# Tuning a nanobody against a Phenylobacterium repeat protein

The target is a homing endonuclease associated repeat-containing protein from Phenylobacterium.

Target sequence, possibly a single domain: MTDRPRHRTATDDELLEDLRRLLDEHGKLTMSLIEASPITRSPNTYVRRFGSLTAAYARIGYKMSERQCAAAARFRRPQRNG

Starting nanobody, numbered sequentially along the chain: QVQLQESGGGLVQAGGSLRLSCAASGTDLSIYDVGWYRQAPGKERELVAGITTRSGATYADSVKSRFTISRDNAKNTVYLQMNSLKPEDTAVYYCAALRVVNGINLYWGQGTQVTVSS

Computed backbone of the complex, before any changes:
């Protein structure tokens, strides 16, 4: 039993609702929180489905603070491999 | 010290049921997001189910409708009810508890083996 679709089985709305729940729990979102959370899929899932974490955030109306934006810019990797 | 103890694993035939428990000591689980993860030999650990402090639940697609996560705050315990078990559910199951207080605080249990025979 190895033919199960990996990423097409969760809808965009389900992924975004999980992200909203995480935001409601903690008041802010970071890549580290999404990675550690038992509420959401990995950050890579969101990047693959929405193009970026920032795009996923826009879909749920979340705006990072200026401090978060500065931190995200420093931590950004040039190429996503997984 | 925060400690999580999984229990309830074992050997079960396909189609059967098990209930896993994750009991906490040293903290109040009601203030944590809690998740069940599993890892089969040679595979990456995967999230199976998670529950918020307000009991909102999320599930991996492979277990949706068959597994139910719940919490009993009076017993300081989170459960994973696993029904209609399949051989591909065979794995070590771990619970994890997450709280954000001056950074991410994430605690793991030691794991409990679930083996589903055909």
């Amino acid at each position: 039993m190895t033919d199960r679709p990996r990423h097409r089985t969760a809808t965009d709305d389900e992924l975004l609702e999980d992200l909203r729940r995480l935001l409601d729990e903690h008041g802010k979102l970071t890549m580290s929180l999404i990675e550690a959370s038992p509420i959401t899929r990995s950050p890579n899932t969101y990047v693959r489905r929405f193009g970026s974490l920032t795009a996923a955030y826009a879909r749920i109306g979340y705006k990072m603070s200026e401090r978060q934006c500065a931190a995200a810019a420093r931590f950004r990797r040039p190429q996503r491999n997984g | 010290q925060v400690q999580l103890q999984e229990s309830g694993g074992g050997l079960v035939q396909a189609g059967g049921s098990l209930r896993l428990s994750c009991a906490a000591s040293g903290t109040d689980l009601s203030i944590y997001d809690v998740g069940w993860y599993r890892q089969a030999p040679g595979k990456e650990r995967e999230l199976v189910a998670g529950i918020t402090t307000r009991s909102g639940a999320t599930y991996a697609d492979s277990v949706k409708s068959r597994f139910t996560i719940s919490r009993d705050n009076a017993k300081n315990t989170v459960y994973l009810q696993m029904n209609s078990l399949k051989p591909e559910d065979t794995a070590v199951y771990y619970c994890a508890a997450l709280r954000v207080v001056n950074g991410i605080n994430l605690y793991w249990g030691q794991g409990t083996q679930v083996t589903v025979s055909s």

Nothing here is measured: all structures and binding outcomes are computed predictions.

## 1. Alanine 57 to tryptophan

Problem: If the nanobody's alanine 57, in CDR2, becomes tryptophan, would you expect a stronger or weaker binder?

Solution: Far weaker, by prediction. Ala57 hydrogen bonds through its backbone to the target's Arg21, while the mutant cannot be placed reliably on the target. A backbone bond needs no large side chain, and the bulky indole may disturb the loop.

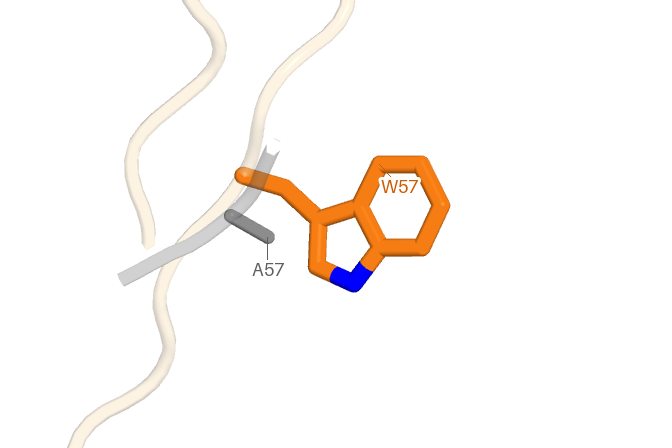
Alanine 57 to tryptophan, with the old side chain gray and the new one orange; target residues, blue in close-ups, are too distant to appear here. Only one of the repeated predictions is pictured each time, with dashes for its possible hydrogen bonds; the description keeps to bonds found in a majority of the models.

## 2. Valine 34 to phenylalanine and valine 100 to asparagine

Problem: With valine 34 to phenylalanine in CDR1 and valine 100 to asparagine in CDR3, how does the mutant bind compared with the incumbent, the best design so far?

Solution: It is predicted to bind more weakly. Val34 only grazes the target's Pro38, and Val100 rests against target His26. The mutant has no dependable binding pose. Added bulk at 34 or lost nonpolar packing at 100 could be responsible, but the effects cannot be separated.

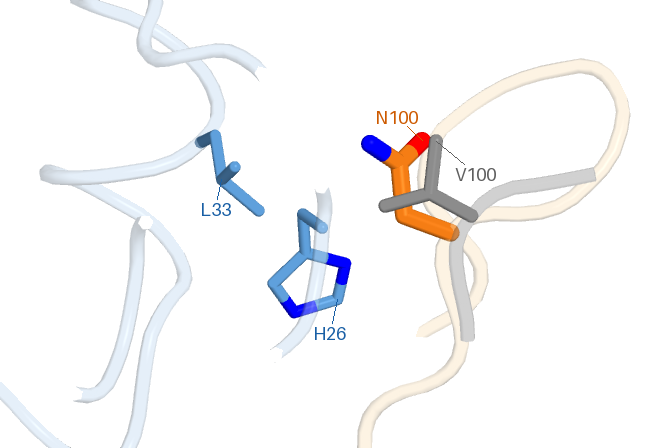
Valine 100 to asparagine, with target His26 and Leu33.

## 3. Isoleucine 104 to serine

Problem: Can isoleucine 104 to serine, in CDR3, be regarded as beneficial for engaging the target?

Solution: No, it is predicted to be highly detrimental. Ile104 covers Ser32, Leu33 and Ala36 on a target helix, and with serine the binding geometry becomes uncertain. Serine is probably too small and polar for this largely hydrophobic patch.

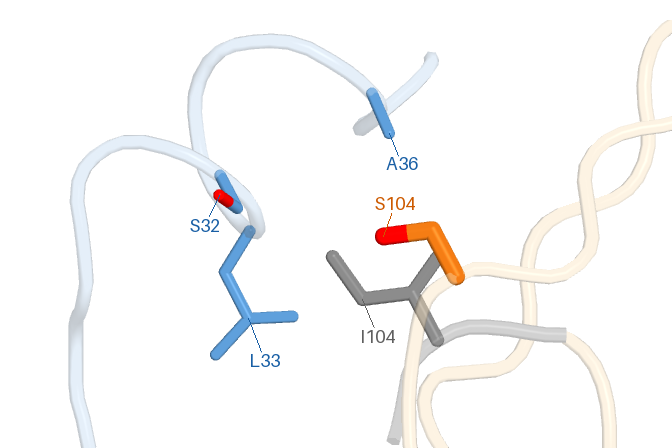
Isoleucine 104 to serine, with target Ser32, Leu33 and Ala36.

## 4. Leucine 98 to methionine

Problem: After leucine 98 to methionine in CDR3, will the target be bound less tightly?

Solution: No, about equally tightly in the prediction, so the incumbent stays. Leu98 lies against the target's Ser37 and Pro38, and the longer, flexible methionine also reaches its Leu33 and Ala36. Meanwhile, binder Asp33 stops packing against target Glu25 and Ile39, which may offset the gain.

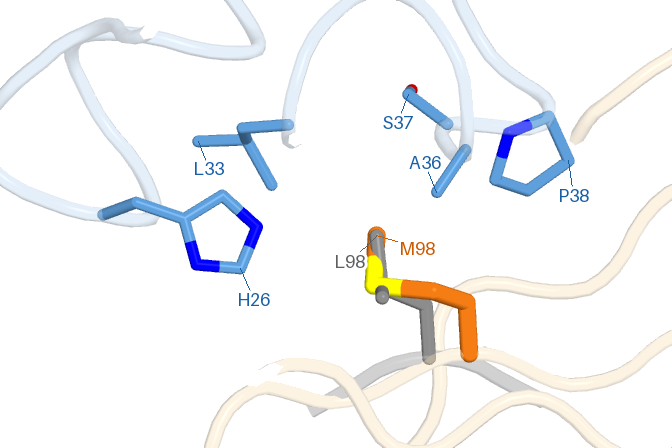
Leucine 98 to methionine, with target Leu33, Ala36, Ser37 and Pro38.

## 5. Threonine 52 to valine

Problem: Does threonine 52 to valine, in CDR2, reduce binding?

Solution: Yes, predicted binding falls sharply. Thr52 sits against the target's Glu25 and Ile39, whereas the mutant yields no convincing complex. Valine has nearly the same shape but carries a methyl in place of the hydroxyl, suggesting that polarity matters here.

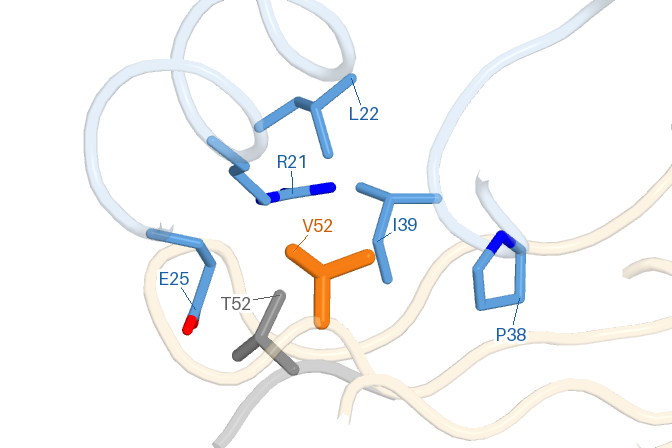
Threonine 52 to valine, overlaid on the incumbent's pose, with target Glu25, Pro38 and Ile39.

## 6. Leucine 106 to phenylalanine

Problem: Is leucine 106 to phenylalanine, in CDR3, affinity-enhancing, affinity-reducing or affinity-neutral?

Solution: Strongly affinity-reducing, as computed. Leu106 merely brushes the target's Ala36, yet with the aromatic ring the nanobody's placement becomes unreliable. Such a marginal contact does not explain so large a loss.

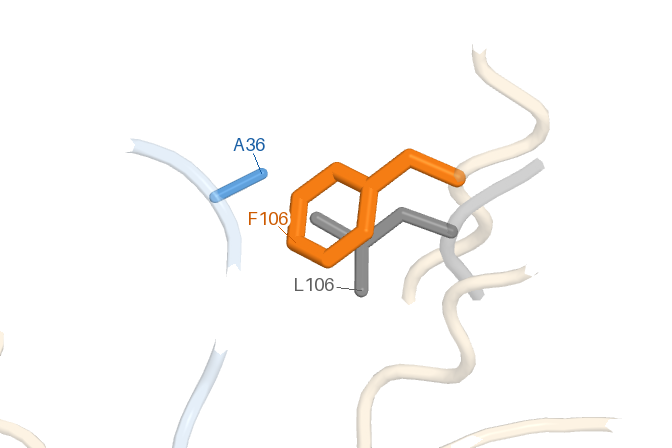
Leucine 106 to phenylalanine, with target Ala36.

## 7. Glycine 35 to phenylalanine

Problem: Would you expect glycine 35 to phenylalanine, in CDR1, to give a stronger or weaker binder?

Solution: A much weaker one is predicted. Gly35 lies just within reach of the target's Pro38, and the mutant has no well-defined pose. Having no side chain, glycine may leave room for the target loop that a phenyl ring would take away.

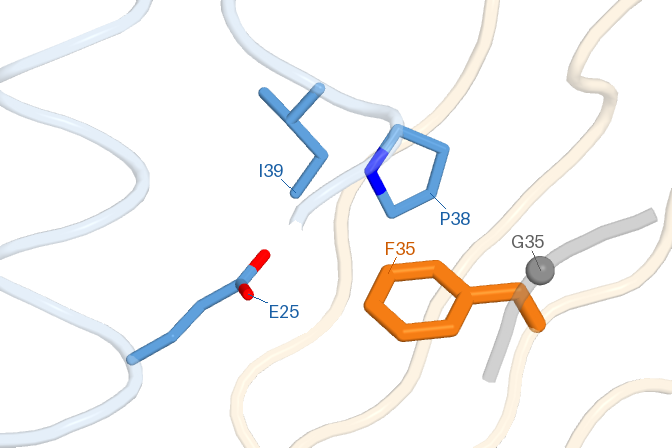
Glycine 35 to phenylalanine, with target Glu25, Pro38 and Ile39.

## 8. Aspartate 33 to asparagine

Problem: How does the CDR1 mutant aspartate 33 to asparagine bind compared with the incumbent?

Solution: Far more weakly, according to the prediction. Asp33 hydrogen bonds to the target's His26 and packs against its Glu25, Pro38 and Ile39. Removing a negative charge beside Glu25 should ease repulsion, yet no trustworthy pose emerges. The carboxylate's interaction with His26 may be worth more than that repulsion costs.

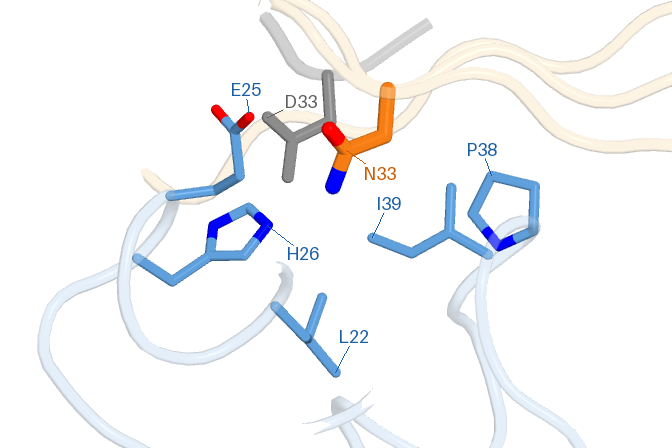
Aspartate 33 to asparagine, with target Glu25, His26, Pro38 and Ile39.

## 9. Aspartate 33 to tyrosine

Problem: Is aspartate 33 to tyrosine, at the same CDR1 site, beneficial for engaging the target?

Solution: No, the computed effect is severely detrimental. The carboxylate that bonds to target His26 is gone, and the complex is too uncertain to assign new contacts. With both a similar-sized amide and a large ring faring badly, the site seems to prefer a compact acid.

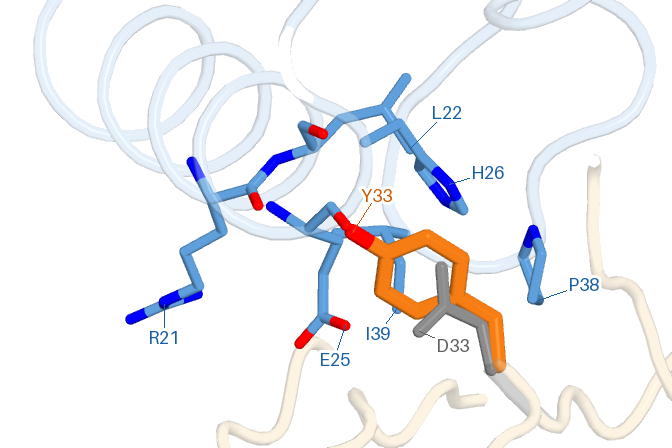
Aspartate 33 to tyrosine, overlaid on the incumbent's pose, with target Glu25, His26, Pro38 and Ile39.

## 10. Glycine 56 to tyrosine and leucine 98 to methionine

Problem: After glycine 56 to tyrosine in CDR2 and leucine 98 to methionine in CDR3, will the target be bound less tightly?

Solution: No, tighter binding is predicted, and both mutations enter the new incumbent. Gly56 makes no lasting contact, but Tyr56 hydrogen bonds to the target's Asp18 and leans on its Arg21 and Ile39. Met98 again adds target Leu33 and Ala36 to Ser37 and Pro38.

In exchange, binder Asp33 loses its packing with target Ile39, binder Tyr37 its packing with target Pro38, and binder Ala57 its backbone bond to target Arg21. Since methionine alone is neutral, tyrosine probably drives the gain, although the two could cooperate.

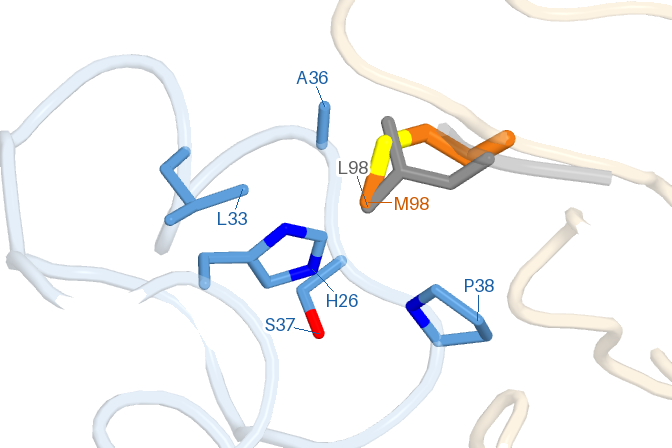
Leucine 98 to methionine, with target His26, Leu33, Ala36, Ser37 and Pro38.

## 11. Tyrosine 56 to leucine

Problem: Does tyrosine 56 to leucine, in CDR2, reduce binding?

Solution: Yes, it reduces predicted binding, so tyrosine stays. Leucine keeps neither the hydrogen bond to target Asp18 nor the packing with target Arg21 and Ile39. Binder Tyr37 returns to target Pro38, and binder Thr58 bonds to Asp18 instead of the Ile39 backbone, without making up the loss. Hydrophobicity alone apparently cannot replace tyrosine's reach and hydroxyl.

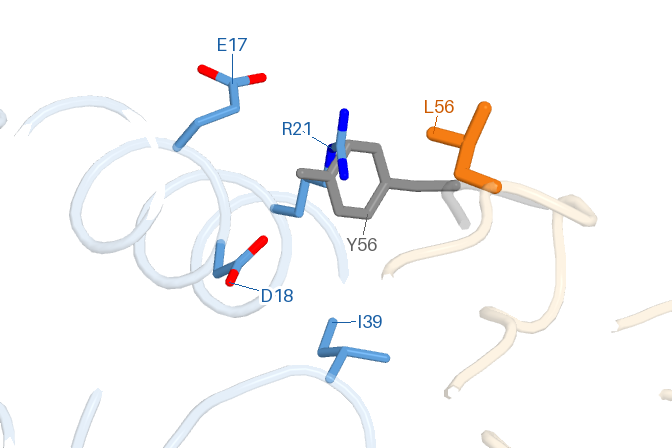
Tyrosine 56 to leucine, with target Glu17, Asp18, Arg21 and Ile39.

## 12. Aspartate 33 to tyrosine in the new background

Problem: With Tyr56 and Met98 in the binder, is aspartate 33 to tyrosine affinity-enhancing, affinity-reducing or affinity-neutral?

Solution: Strongly affinity-reducing in the prediction. The incumbent's Asp33 still bonds to target His26 and touches target Glu25 and Pro38, and tyrosine again leaves the docking unresolved. The gains elsewhere do not appear to make this aspartate dispensable.

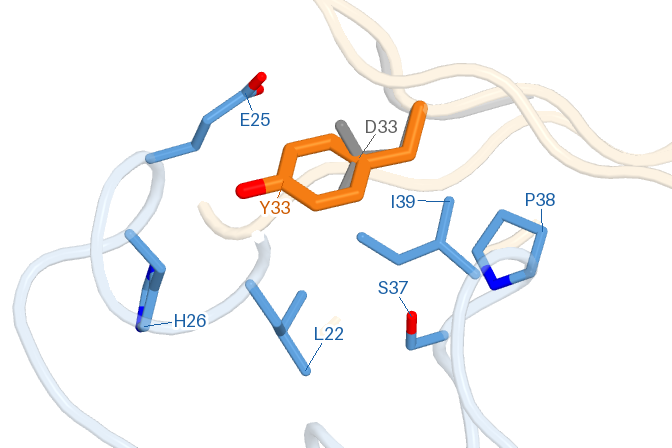
Aspartate 33 to tyrosine, with target Leu22, Glu25, His26 and Pro38.

## 13. Threonine 58 to serine

Problem: If threonine 58 in CDR2 becomes serine, would you expect a stronger or weaker binder?

Solution: Stronger, by prediction, and serine is carried forward. Thr58 packs against the target's Asp18 and Ile39 and hydrogen bonds to the Ile39 backbone. Ser58 keeps the Ile39 interactions and hydrogen bonds to Asp18 as well. Binder Gly50 gains a backbone-to-backbone bond with target Pro38, though binder Met98 slips off target Ser37 and Pro38. Dropping the methyl may let CDR2 settle closer.

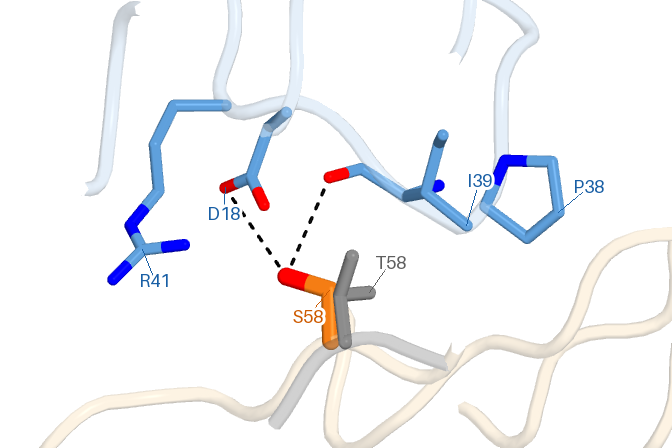
Threonine 58 to serine, with target Asp18, Pro38, Ile39 and Arg41.

## 14. Isoleucine 51 to tryptophan and methionine 98 to tryptophan

Problem: Can isoleucine 51 to tryptophan in CDR2, together with methionine 98 to tryptophan in CDR3, be regarded as beneficial?

Solution: No, the pair is predicted to be very detrimental. In the incumbent, Ile51 skims the target's Ile39 and Met98 rests on the target's Leu33. The mutant finds no clear binding mode. Crowding is plausible, but neither tryptophan can be singled out.

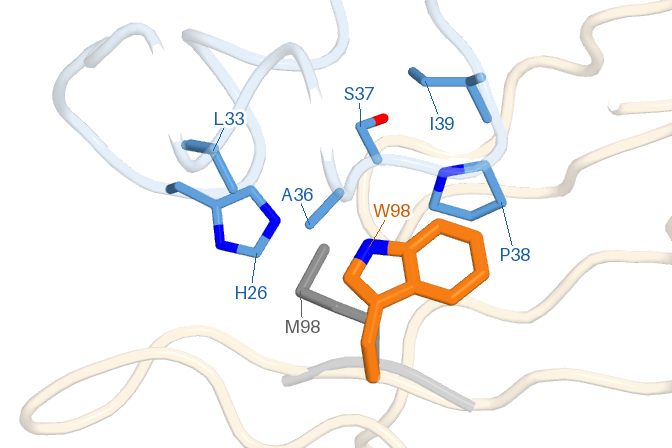
Methionine 98 to tryptophan, overlaid on the incumbent's pose, with target Leu33, Ala36, Ser37 and Pro38.

## 15. Threonine 52 to serine

Problem: After threonine 52 to serine in CDR2, will the target be bound less tightly?

Solution: No, it is predicted to be bound more tightly, making this mutant the incumbent. Both residues pack against target Ile39, so the differences lie elsewhere. Binder Tyr56 adds a hydrogen bond to the backbone of target Asp18, and binder Met98 regains target Ser37 and Pro38, while binder Thr53 gives up its backbone bond to target Glu25.

Taken with the valine mutant, this suggests that position 52 suits a small side chain with a hydroxyl, although no direct hydrogen bond to the target explains that preference.

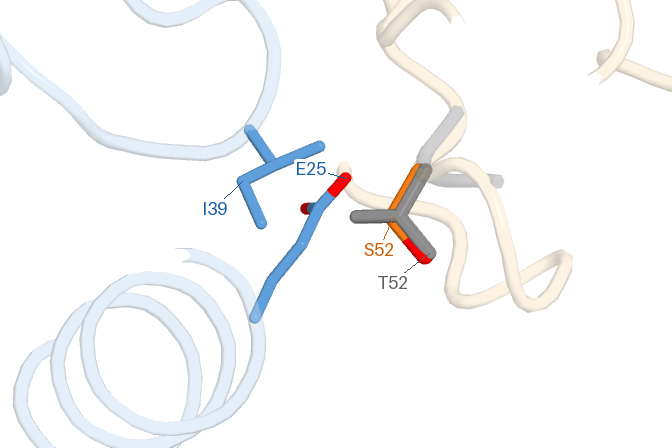
Threonine 52 to serine, with target Glu25 and Ile39.

## 16. Tyrosine 56 to phenylalanine and serine 58 to asparagine

Problem: Do tyrosine 56 to phenylalanine and serine 58 to asparagine, both in CDR2, together reduce binding?

Solution: Yes, modelled binding drops steeply. Tyr56 bonds to target Asp18 and packs against it and target Glu17, Arg21 and Ile39, whereas Phe56 retains only Arg21. Asn58 preserves serine's Ile39 interactions but not its Asp18 bond. Binder Asp33 also loses its bond to target His26. Letting go of Asp18 is a likely cause, though each mutation's share is unknown.

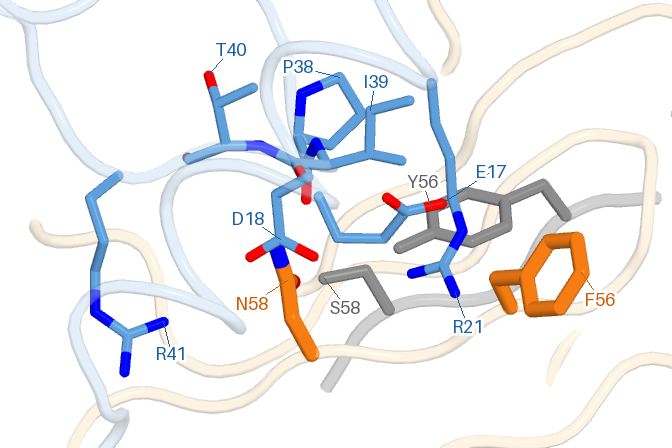
Tyrosine 56 to phenylalanine and serine 58 to asparagine, with target Glu17, Asp18, Arg21 and Ile39.

## 17. Isoleucine 51 to valine

Problem: Is isoleucine 51 to valine, in CDR2, affinity-enhancing, affinity-reducing or affinity-neutral?

Solution: About neutral in the prediction, so the incumbent stands. Either residue makes only glancing contact with target Ile39. Binder Tyr56 loses its bond to the backbone of target Asp18, suggesting that this particular bond is not decisive.

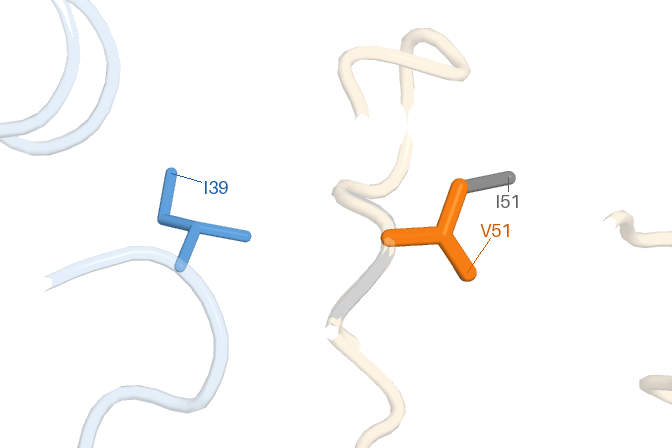
Isoleucine 51 to valine, with target Ile39.

## What this target wants from a binder

The best design is mutant 15, which combines threonine 52 to serine, glycine 56 to tyrosine, threonine 58 to serine and leucine 98 to methionine. It is predicted to bind far better than the starting nanobody, with a confidently modelled interface.

Final sequence: QVQLQESGGGLVQAGGSLRLSCAASGTDLSIYDVGWYRQAPGKERELVAGISTRSYASYADSVKSRFTISRDNAKNTVYLQMNSLKPEDTAVYYCAAMRVVNGINLYWGQGTQVTVSS

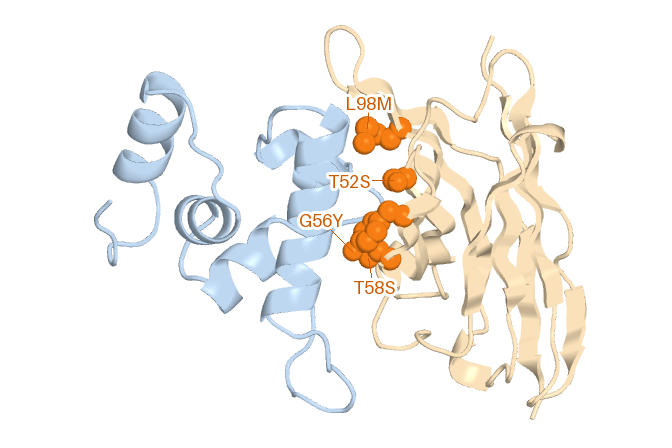
The final complex, with the target pale blue, the binder pale orange and the side chains that differ from the start as orange spheres.

The predictions favor hydroxyl-bearing residues in CDR2: tyrosine at 56 to bond with target Asp18 and cover target Arg21 and Ile39, serine at 58 to bridge Asp18 and the Ile39 backbone, and a compact serine at 52. In CDR1 they favor aspartate at 33 facing target His26, despite the nearby negative charge.

In CDR3 they favor nonpolar side chains, with isoleucine at 104 over target Leu33 and Ala36, and methionine or leucine at 98 beside target Pro38. The final model also pairs binder Thr53 with target Glu25, and forms salt bridges from binder Asp61 and Lys64 to target Arg41 and Glu14 respectively, though no mutant tests these.

The predictions disfavor aromatic residues at binder positions 33, 35, 57 and 106, and paired tryptophans at 51 and 98. They also discourage serine at 104, leucine at 56, and seemingly mild changes that remove a key charge or hydroxyl: asparagine at 33, valine at 52, or phenylalanine at 56 together with asparagine at 58.